# Side-chain changes in a minibinder against an Ignisphaera Pcc1-like subunit

The target was the KEOPS complex Pcc1-like subunit from Ignisphaera.

Target sequence: MRLELTLSISTHSERVCKSIVDAVEPDNAMAPPQIAMEMLCSGNTLFIRVNGENVSILTFRNTVDDLLEHISLVTKVIKSS

Starting binder sequence: DEDEEEEIDLAELEDGDTVEVEKDGIRIEIKKDNGSEQHIFVPPDGSVSTVTLKVDKDKLTEEDLEQINLMFESIIRLLQ

Co-folded model of the target and the binder:
């Protein structure tokens, strides 16, 4: 079974977008081996692609949820600065 | 007038169905096509965020659909 999640998210600015990628991307290597993640900025747009192969929807969702939680925490830190 | 019934049961959507929901001023368009589900989020300021999920599975179980729905709920919370 294969899954692909694609997100295009408008952020406040290119600086904010790059700060999110820089903070989050190193932890993406901790995903299960069946799940691959890509993150990049196109201007202020945060692009995320998550691919899963031979993985349950539950495992895929849990991995996505962890990613989203990390992005949320980084975003709150940026707003606090 | 839209009814108070804002909750969408994804298990009732069939291939080719499109549903549009508005929540907290955010317009959400849900399109289901052959195991693919796309959400387009349009907040009041006109910025657009897109979420597309493609699942290569012939039959989604009720549990599969619940997990997909929970994942989209998490994405919606992030976009707010």
């Amino acid at each position: 079974m294969r899954l692909e999640l694609t997100l295009s998210i408008s952020t406040h600015s290119e600086r904010v977008c790059k700060s999110i990628v820089d903070a989050v991307e190193p932890d993406n290597a901790m995903a299960p081996p069946q799940i691959a993640m890509e993150m990049l900025c196109s201007g202020n747009t945060l692009f995320i692609r998550v691919n899963g192969e031979n993985v349950s929807i539950l495992t895929f969702r849990n991995t996505v949820d962890d990613l989203l939680e990390h992005i949320s925490l980084v975003t709150k830190v940026i707003k606090s600065s | 007038d839209e009814d108070e019934e804002e909750e969408i049961d994804l298990a009732e959507l069939e291939d080719g169905d499109t549903v549009e929901v508005e929540k907290d001023g955010i317009r959400i368009e849900i399109k289901k096509d052959n195991g693919s589900e796309q959400h387009i989020f349009v907040p009041p300021d006109g910025s657009v965020s897109t979420v597309t999920l493609k699942v290569d599975k012939d039959k989604l179980t009720e549990e599969d659909l619940e997990q997909i729905n929970l994942m989209f709920e998490s994405i919606i919370r992030l976009l707010q």

All structures and effects reported here were predicted by a structural model and, though plausible, have not been verified by experiment.

## Valine in place of Ile75

The first candidate, with valine in place of Ile75 in the binder's second helix, ranked level with the starting design, which remained the running best. Isoleucine had touched target Leu5, Leu7 and Leu68, whereas the shorter valine reached only Leu7. The extra reach apparently mattered little.

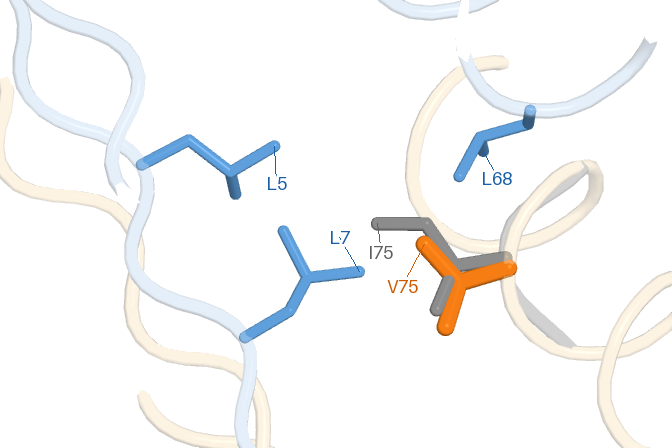
Valine in place of Ile75 near target Leu5, Leu7 and Leu68, with the old side chain gray, the new one orange and target residues blue. The close-ups each come from a single predicted structure, whose polar contacts are dashed; the text counts only contacts that most of the models share.

## Isoleucine in place of Thr52, aspartate in place of Gln67

With isoleucine in place of Thr52 and aspartate in place of Gln67, the binder was predicted to bind better and became the running best. Position 52, in its fourth strand, kept its backbone hydrogen bond to target Thr6. Position 67, in the second helix, still lay against target Leu58 and Arg61, but its hydrogen bond to Arg61 became a salt bridge. Charge pairing may have helped, as may isoleucine's preference for strands; neither change was tested alone.

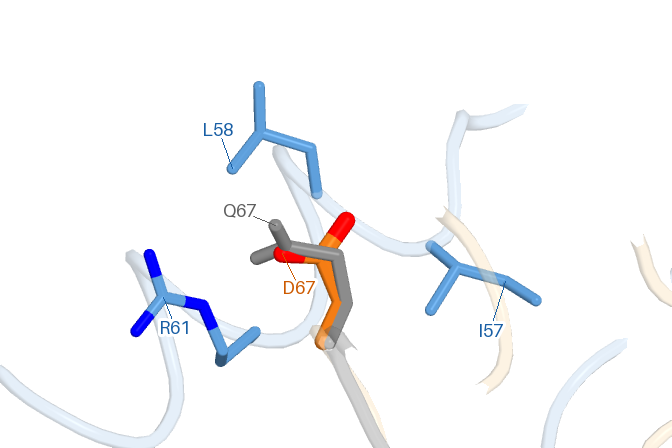
Aspartate in place of Gln67, with target Ile57, Leu58 and Arg61.

## Isoleucine in place of Thr50

Isoleucine in place of Thr50 ranked worse than the running best. This strand position kept its backbone hydrogen bond to target Ser8, so the contacts did not explain the decline.

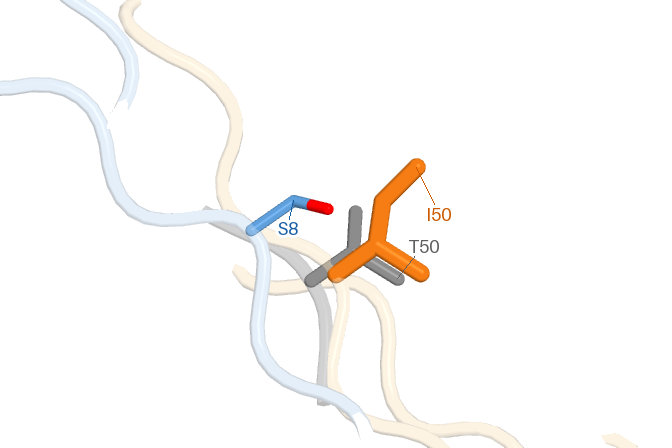
Isoleucine in place of Thr50, beside target Ser8.

## Glutamine in place of Leu53, arginine in place of Lys54

A candidate carrying glutamine in place of Leu53 and arginine in place of Lys54 underperformed badly in silico. Leu53 had rested on target Leu5, and Lys54 had paired through its backbone with target Glu4. Now Gln53 paired with target Arg2 and Arg54 touched Met1, while binder residues 49 to 51 lost their hold on target Ser10, Ser8 and Leu7. The strand appeared to have slipped out of register.

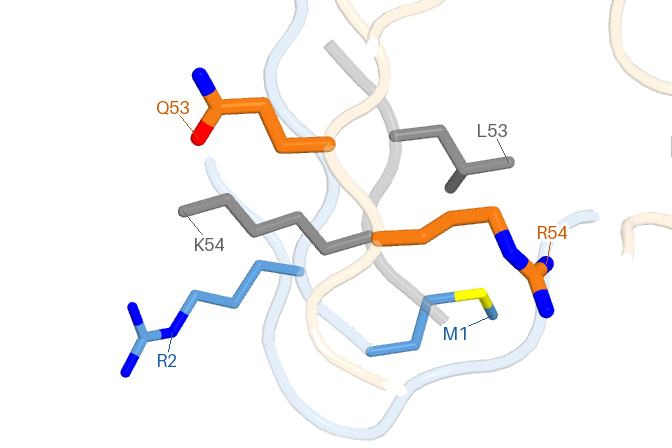
Glutamine in place of Leu53 and arginine in place of Lys54, with target Met1 and Arg2 and the old binder superimposed on the new pose.

## Lysine in place of Leu53

On its own, lysine in place of Leu53 was predicted to bind far worse. The binder shifted, position 53 traded its contact with target Leu5 for a backbone hydrogen bond to Glu4, and residues 49 to 51 again lost their partners. A charged side chain probably could not settle on the hydrophobic patch that leucine had covered.

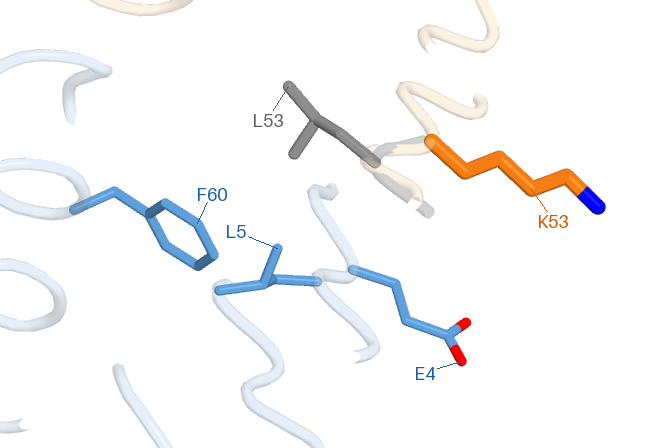
Lysine in place of Leu53, with target Glu4, Leu5 and Phe60.

## Tryptophan in place of Leu53

Tryptophan in place of Leu53 left the ranking essentially unchanged and was not carried forward. The ring kept the contact with target Leu5 and extended to Leu3, Glu4 and Phe60, while binder Asp56 and Met71 also gained contacts. The site evidently accommodated a large, mostly nonpolar group without rewarding the extra bulk.

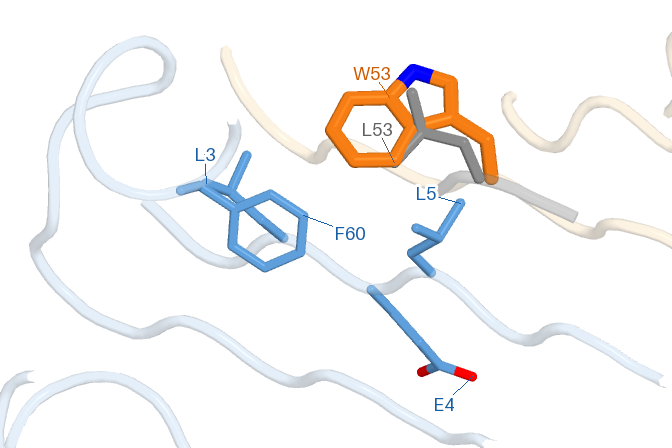
Tryptophan in place of Leu53, with target Leu3, Glu4, Leu5 and Phe60.

## Lysine in place of Leu53, methionine in place of Asp67

Combining lysine in place of Leu53 with methionine in place of Asp67 gave a far worse ranking. The model could not place this binder reliably. The changes removed both the leucine that covered target Leu5 and the charge that paired with target Arg61, but lysine alone had already been very damaging, leaving methionine's share unknown.

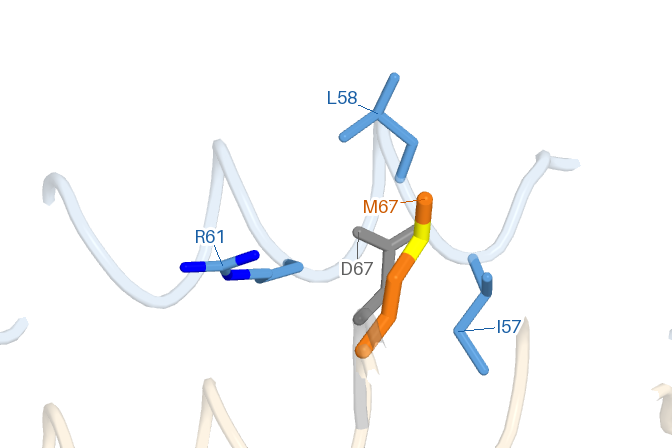
Methionine in place of Asp67, with target Ile57, Leu58 and Arg61.

## Alanine in place of Asp64, glutamate in place of Leu78

The candidate with alanine in place of Asp64 and glutamate in place of Leu78, both in the second helix, was predicted to bind much worse. Alanine only grazed target Ile57, against which aspartate had rested. Glutamate left leucine's partners, target Ile71 and Ser72, for Leu68, and binder Ser49 lost its hydrogen bond to target Ser10. A charge against nonpolar surface was a plausible cause, although the smaller residue at 64 may have contributed.

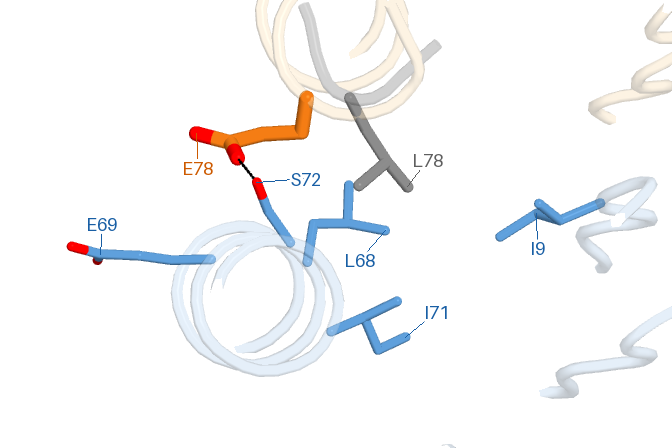
Glutamate in place of Leu78, with target Ile9, Leu68, Ile71 and Ser72.

## Glutamine in place of Asp56, valine in place of Leu79

Glutamine in place of Asp56, together with valine in place of Leu79, ranked far worse. Gln56 kept the strand's contacts with target Arg2 and added a hydrogen bond, and Val79, in the second helix, sat more firmly on target Ile9. However, binder Ser49 lost its bond to target Ser10. That loss, or the removal of a negative charge near Arg2, may have outweighed the gains.

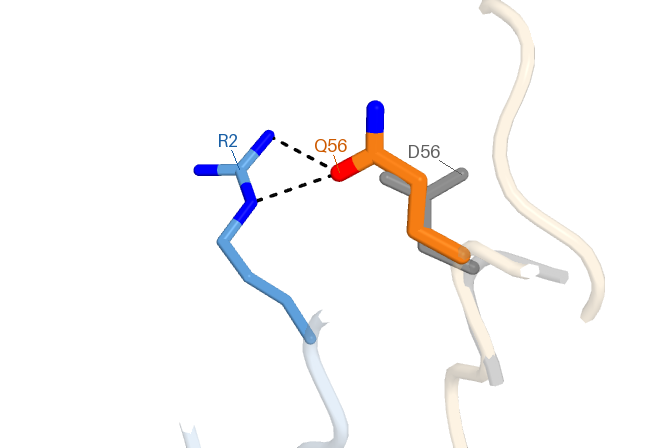
Glutamine in place of Asp56, beside target Arg2.

## Leucine in place of Val48, glutamate in place of Asp67

A steep drop in rank followed from leucine in place of Val48 and glutamate in place of Asp67. Loop position 48 still only brushed target Ser8 and Ser10. The longer glutamate kept the salt bridge to target Arg61 and the contact with Leu58, but lay against Ile57 instead of Arg61. These modest differences did not account for the drop, and the salt bridge alone was evidently insufficient.

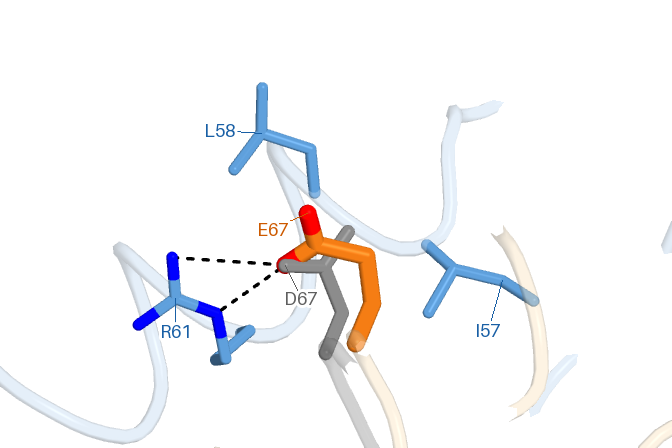
Glutamate in place of Asp67, with target Ile57, Leu58 and Arg61.

## Methionine in place of Leu60

With methionine in place of Leu60, in a binder loop, the candidate was predicted to bind far worse. Methionine made fuller contact with target Ile57 than leucine had, and binder Leu78 gained a contact with target Leu68. Nothing in these added contacts explained the result.

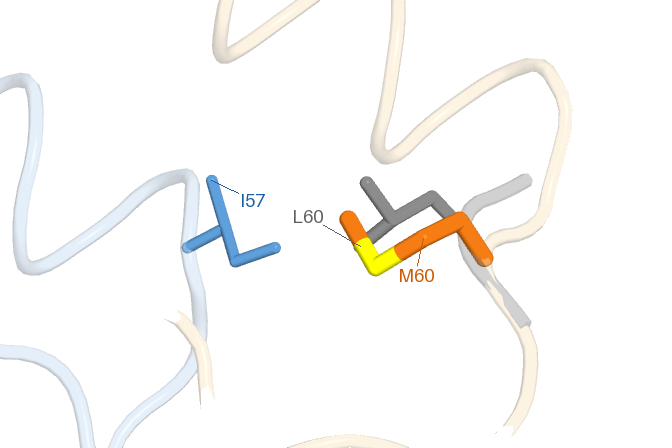
Methionine in place of Leu60, beside target Ile57.

## Isoleucine in place of Asp56, histidine in place of Lys57

Isoleucine in place of Asp56 and histidine in place of Lys57 together underperformed by a wide margin in silico. Both positions, where the binder's strand runs into a loop, kept their contacts with target Arg2 and Met1, respectively. The contacts offered no clear cause, although this candidate also lacked the negative charge beside Arg2.

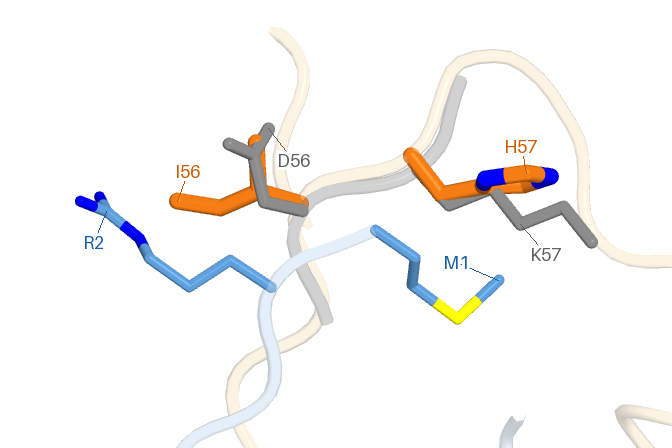
Isoleucine in place of Asp56 and histidine in place of Lys57, with target Met1 and Arg2.

## Glycine in place of Ser47, arginine in place of Val48

The loop changes of glycine in place of Ser47 and arginine in place of Val48 produced a much worse ranking. Both original residues had lightly touched target Ser10. Glycine made no lasting contact, while Arg48 formed a backbone hydrogen bond to Ser10. Greater loop flexibility might have been costly, but the contacts did not establish a reason.

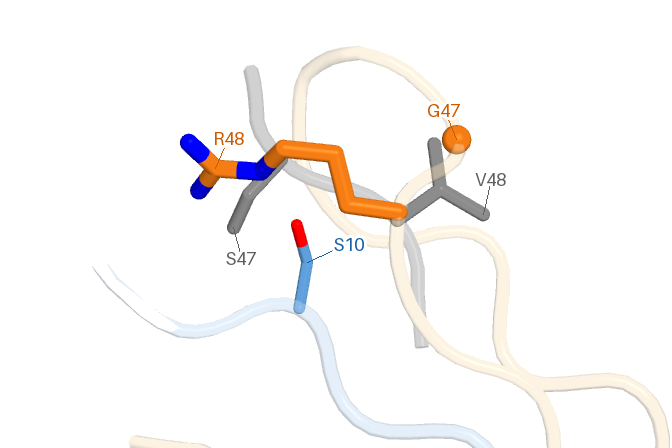
Glycine in place of Ser47 and arginine in place of Val48, near target Ser10.

## Glutamine in place of Leu60

Glutamine in place of Leu60 was predicted to bind far worse than the running best. It lost leucine's faint contact with target Ile57, while binder Leu78 again reached target Leu68. Since both more and less contact with Ile57 had fared poorly, leucine may have mattered mainly for the binder's own shape.

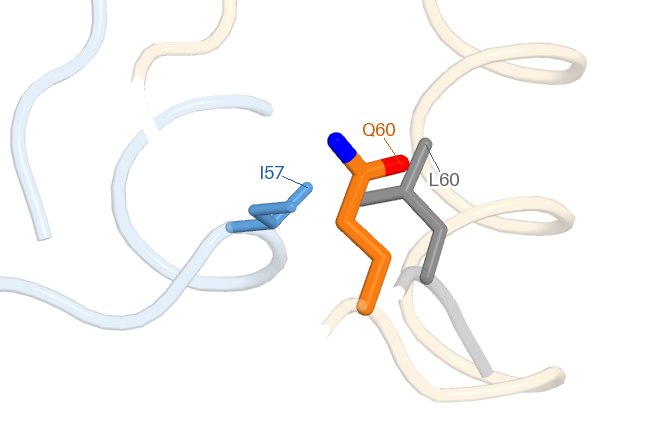
Glutamine in place of Leu60, near target Ile57.

## Proline in place of Met71

Proline in place of Met71, within the second helix, ranked worse. Methionine had spanned target Phe60, Arg61 and Val64, whereas proline merely skimmed Asp65. The salt bridge from binder Asp67 to target Arg61 and the hydrogen bond from binder Ser74 to target Asp65 also disappeared, despite gains elsewhere. Proline, which lacks a backbone amide hydrogen, probably distorted the helix as well as removing a hydrophobic anchor.

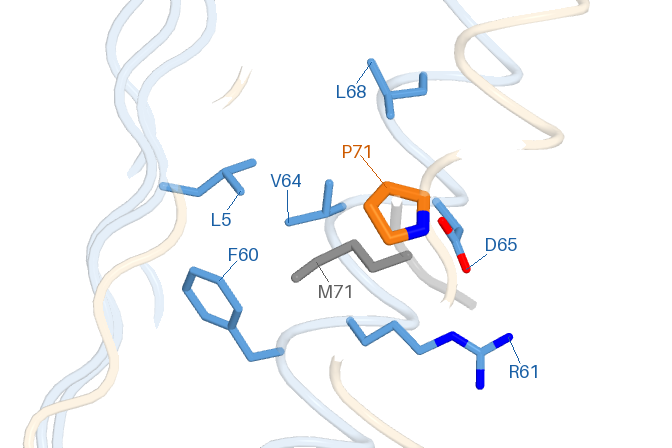
Proline in place of Met71, with target Phe60, Arg61, Val64 and Asp65.

## Glutamate in place of Val55, phenylalanine in place of Leu60

A binder with glutamate in place of Val55 and phenylalanine in place of Leu60 underperformed in silico. Position 55 moved from target Leu3 to Met1, and Phe60 lay against target Met1 and Ile57. The strand slid by two residues, pairing binder Thr50 with target Thr6 instead of Ser8. A charge facing Leu3 may have prompted the slip, though the changes were not separated.

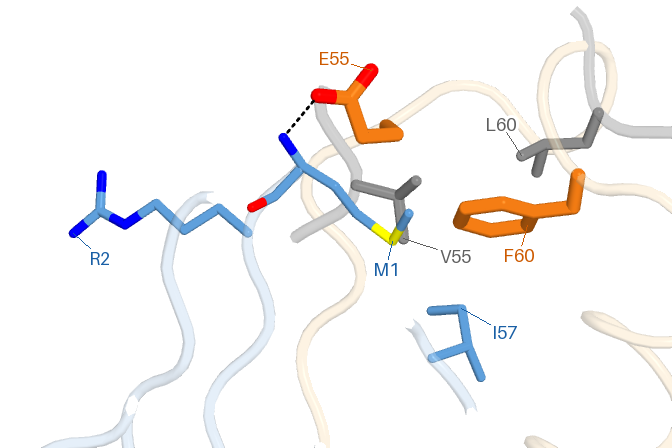
Glutamate in place of Val55 and phenylalanine in place of Leu60, with target Met1, Arg2 and Ile57 and the old binder superimposed on the new pose.

## Tyrosine in place of Leu53, phenylalanine in place of Leu78

Tyrosine in place of Leu53, paired with phenylalanine in place of Leu78, was predicted to bind much worse. Phe78 touched target Ile9, Leu68 and Ile71, but Tyr53 left target Leu5 for a backbone bond to Glu4, and binder residues 49, 50 and 52 lost their strand hydrogen bonds. As tryptophan had been tolerated at 53, size there was an unlikely sole cause; tyrosine's hydroxyl or the bulk at 78 may have been responsible.

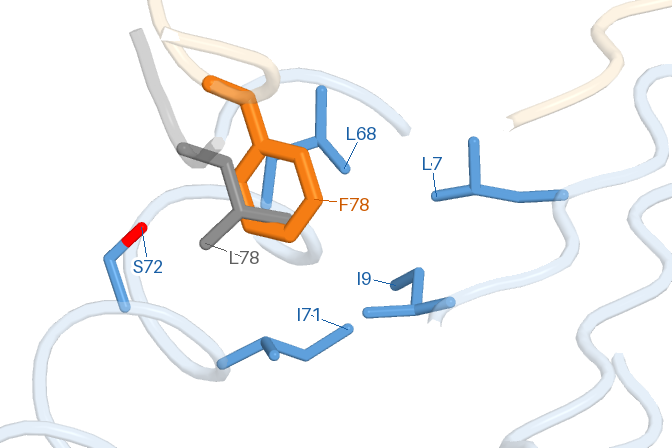
Phenylalanine in place of Leu78, with target Ile9, Leu68 and Ile71.

## Alanine in place of Val51

Alanine in place of Val51 outperformed the running best in silico and replaced it. Valine had pressed against target Leu7, whereas alanine only lightly touched Leu5, Thr6 and Leu7, and binder Ser49 gained a contact with target Ile9. The smaller side chain may have let the paired strands settle more comfortably.

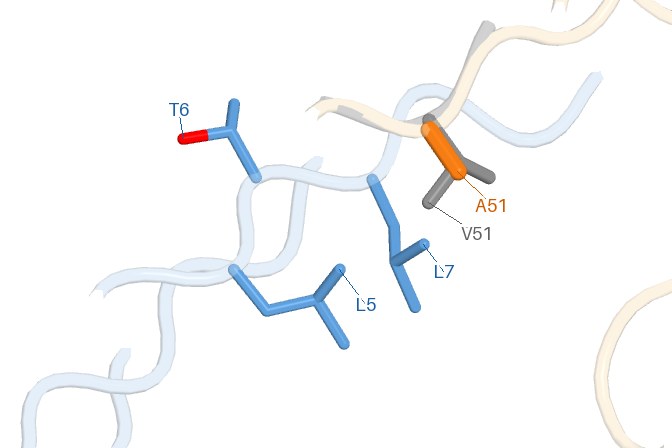
Alanine in place of Val51, with target Leu5, Thr6 and Leu7.

## The final design and what the predictions favored

The best design overall carried alanine in place of Val51, isoleucine in place of Thr52 and aspartate in place of Gln67. It ranked far better than the start, and its interface was predicted with confidence.

Final binder sequence: DEDEEEEIDLAELEDGDTVEVEKDGIRIEIKKDNGSEQHIFVPPDGSVSTAILKVDKDKLTEEDLEDINLMFESIIRLLQ

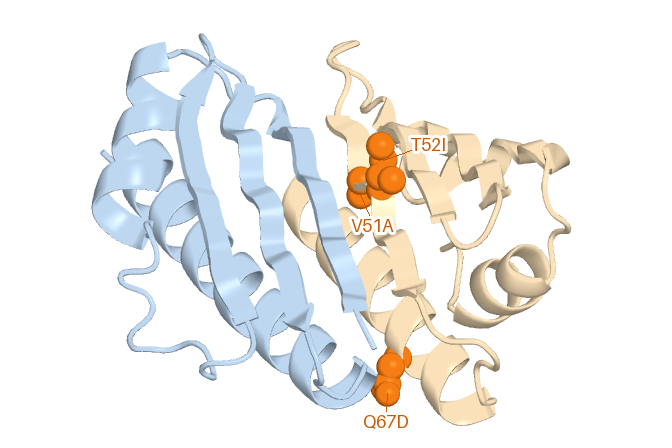
The final complex, with the target pale blue, the binder pale orange and side chains that differ from the start shown as orange spheres.

The predictions favored a binder strand held in register by backbone hydrogen bonds from positions 50, 52, 54 and 56 to target Ser8, Thr6, Glu4 and Arg2, with binder Ser49 bonded to target Ser10. Between these, they favored small alanine at 51 and nonpolar side chains at 53 and 55, over target Leu5 and Leu3. Threonine was preferred to isoleucine at 50, and both candidates lacking Asp56 ranked poorly, though each carried another change.

In the binder's helix, the favored arrangement set Asp67 against target Arg61, Ser74 against Asp65, and hydrophobic Met71, Ile75, Leu78 and Leu79 against target Phe60 and Val64, Leu7, Ile71 and Ile9, respectively. The predictions argued against lysine at 53, proline at 71 and replacing Leu60, and less conclusively against charges at 55 and 78. Added contacts alone were no guide to a better rank, and every candidate that lost the strand pairing ranked worse.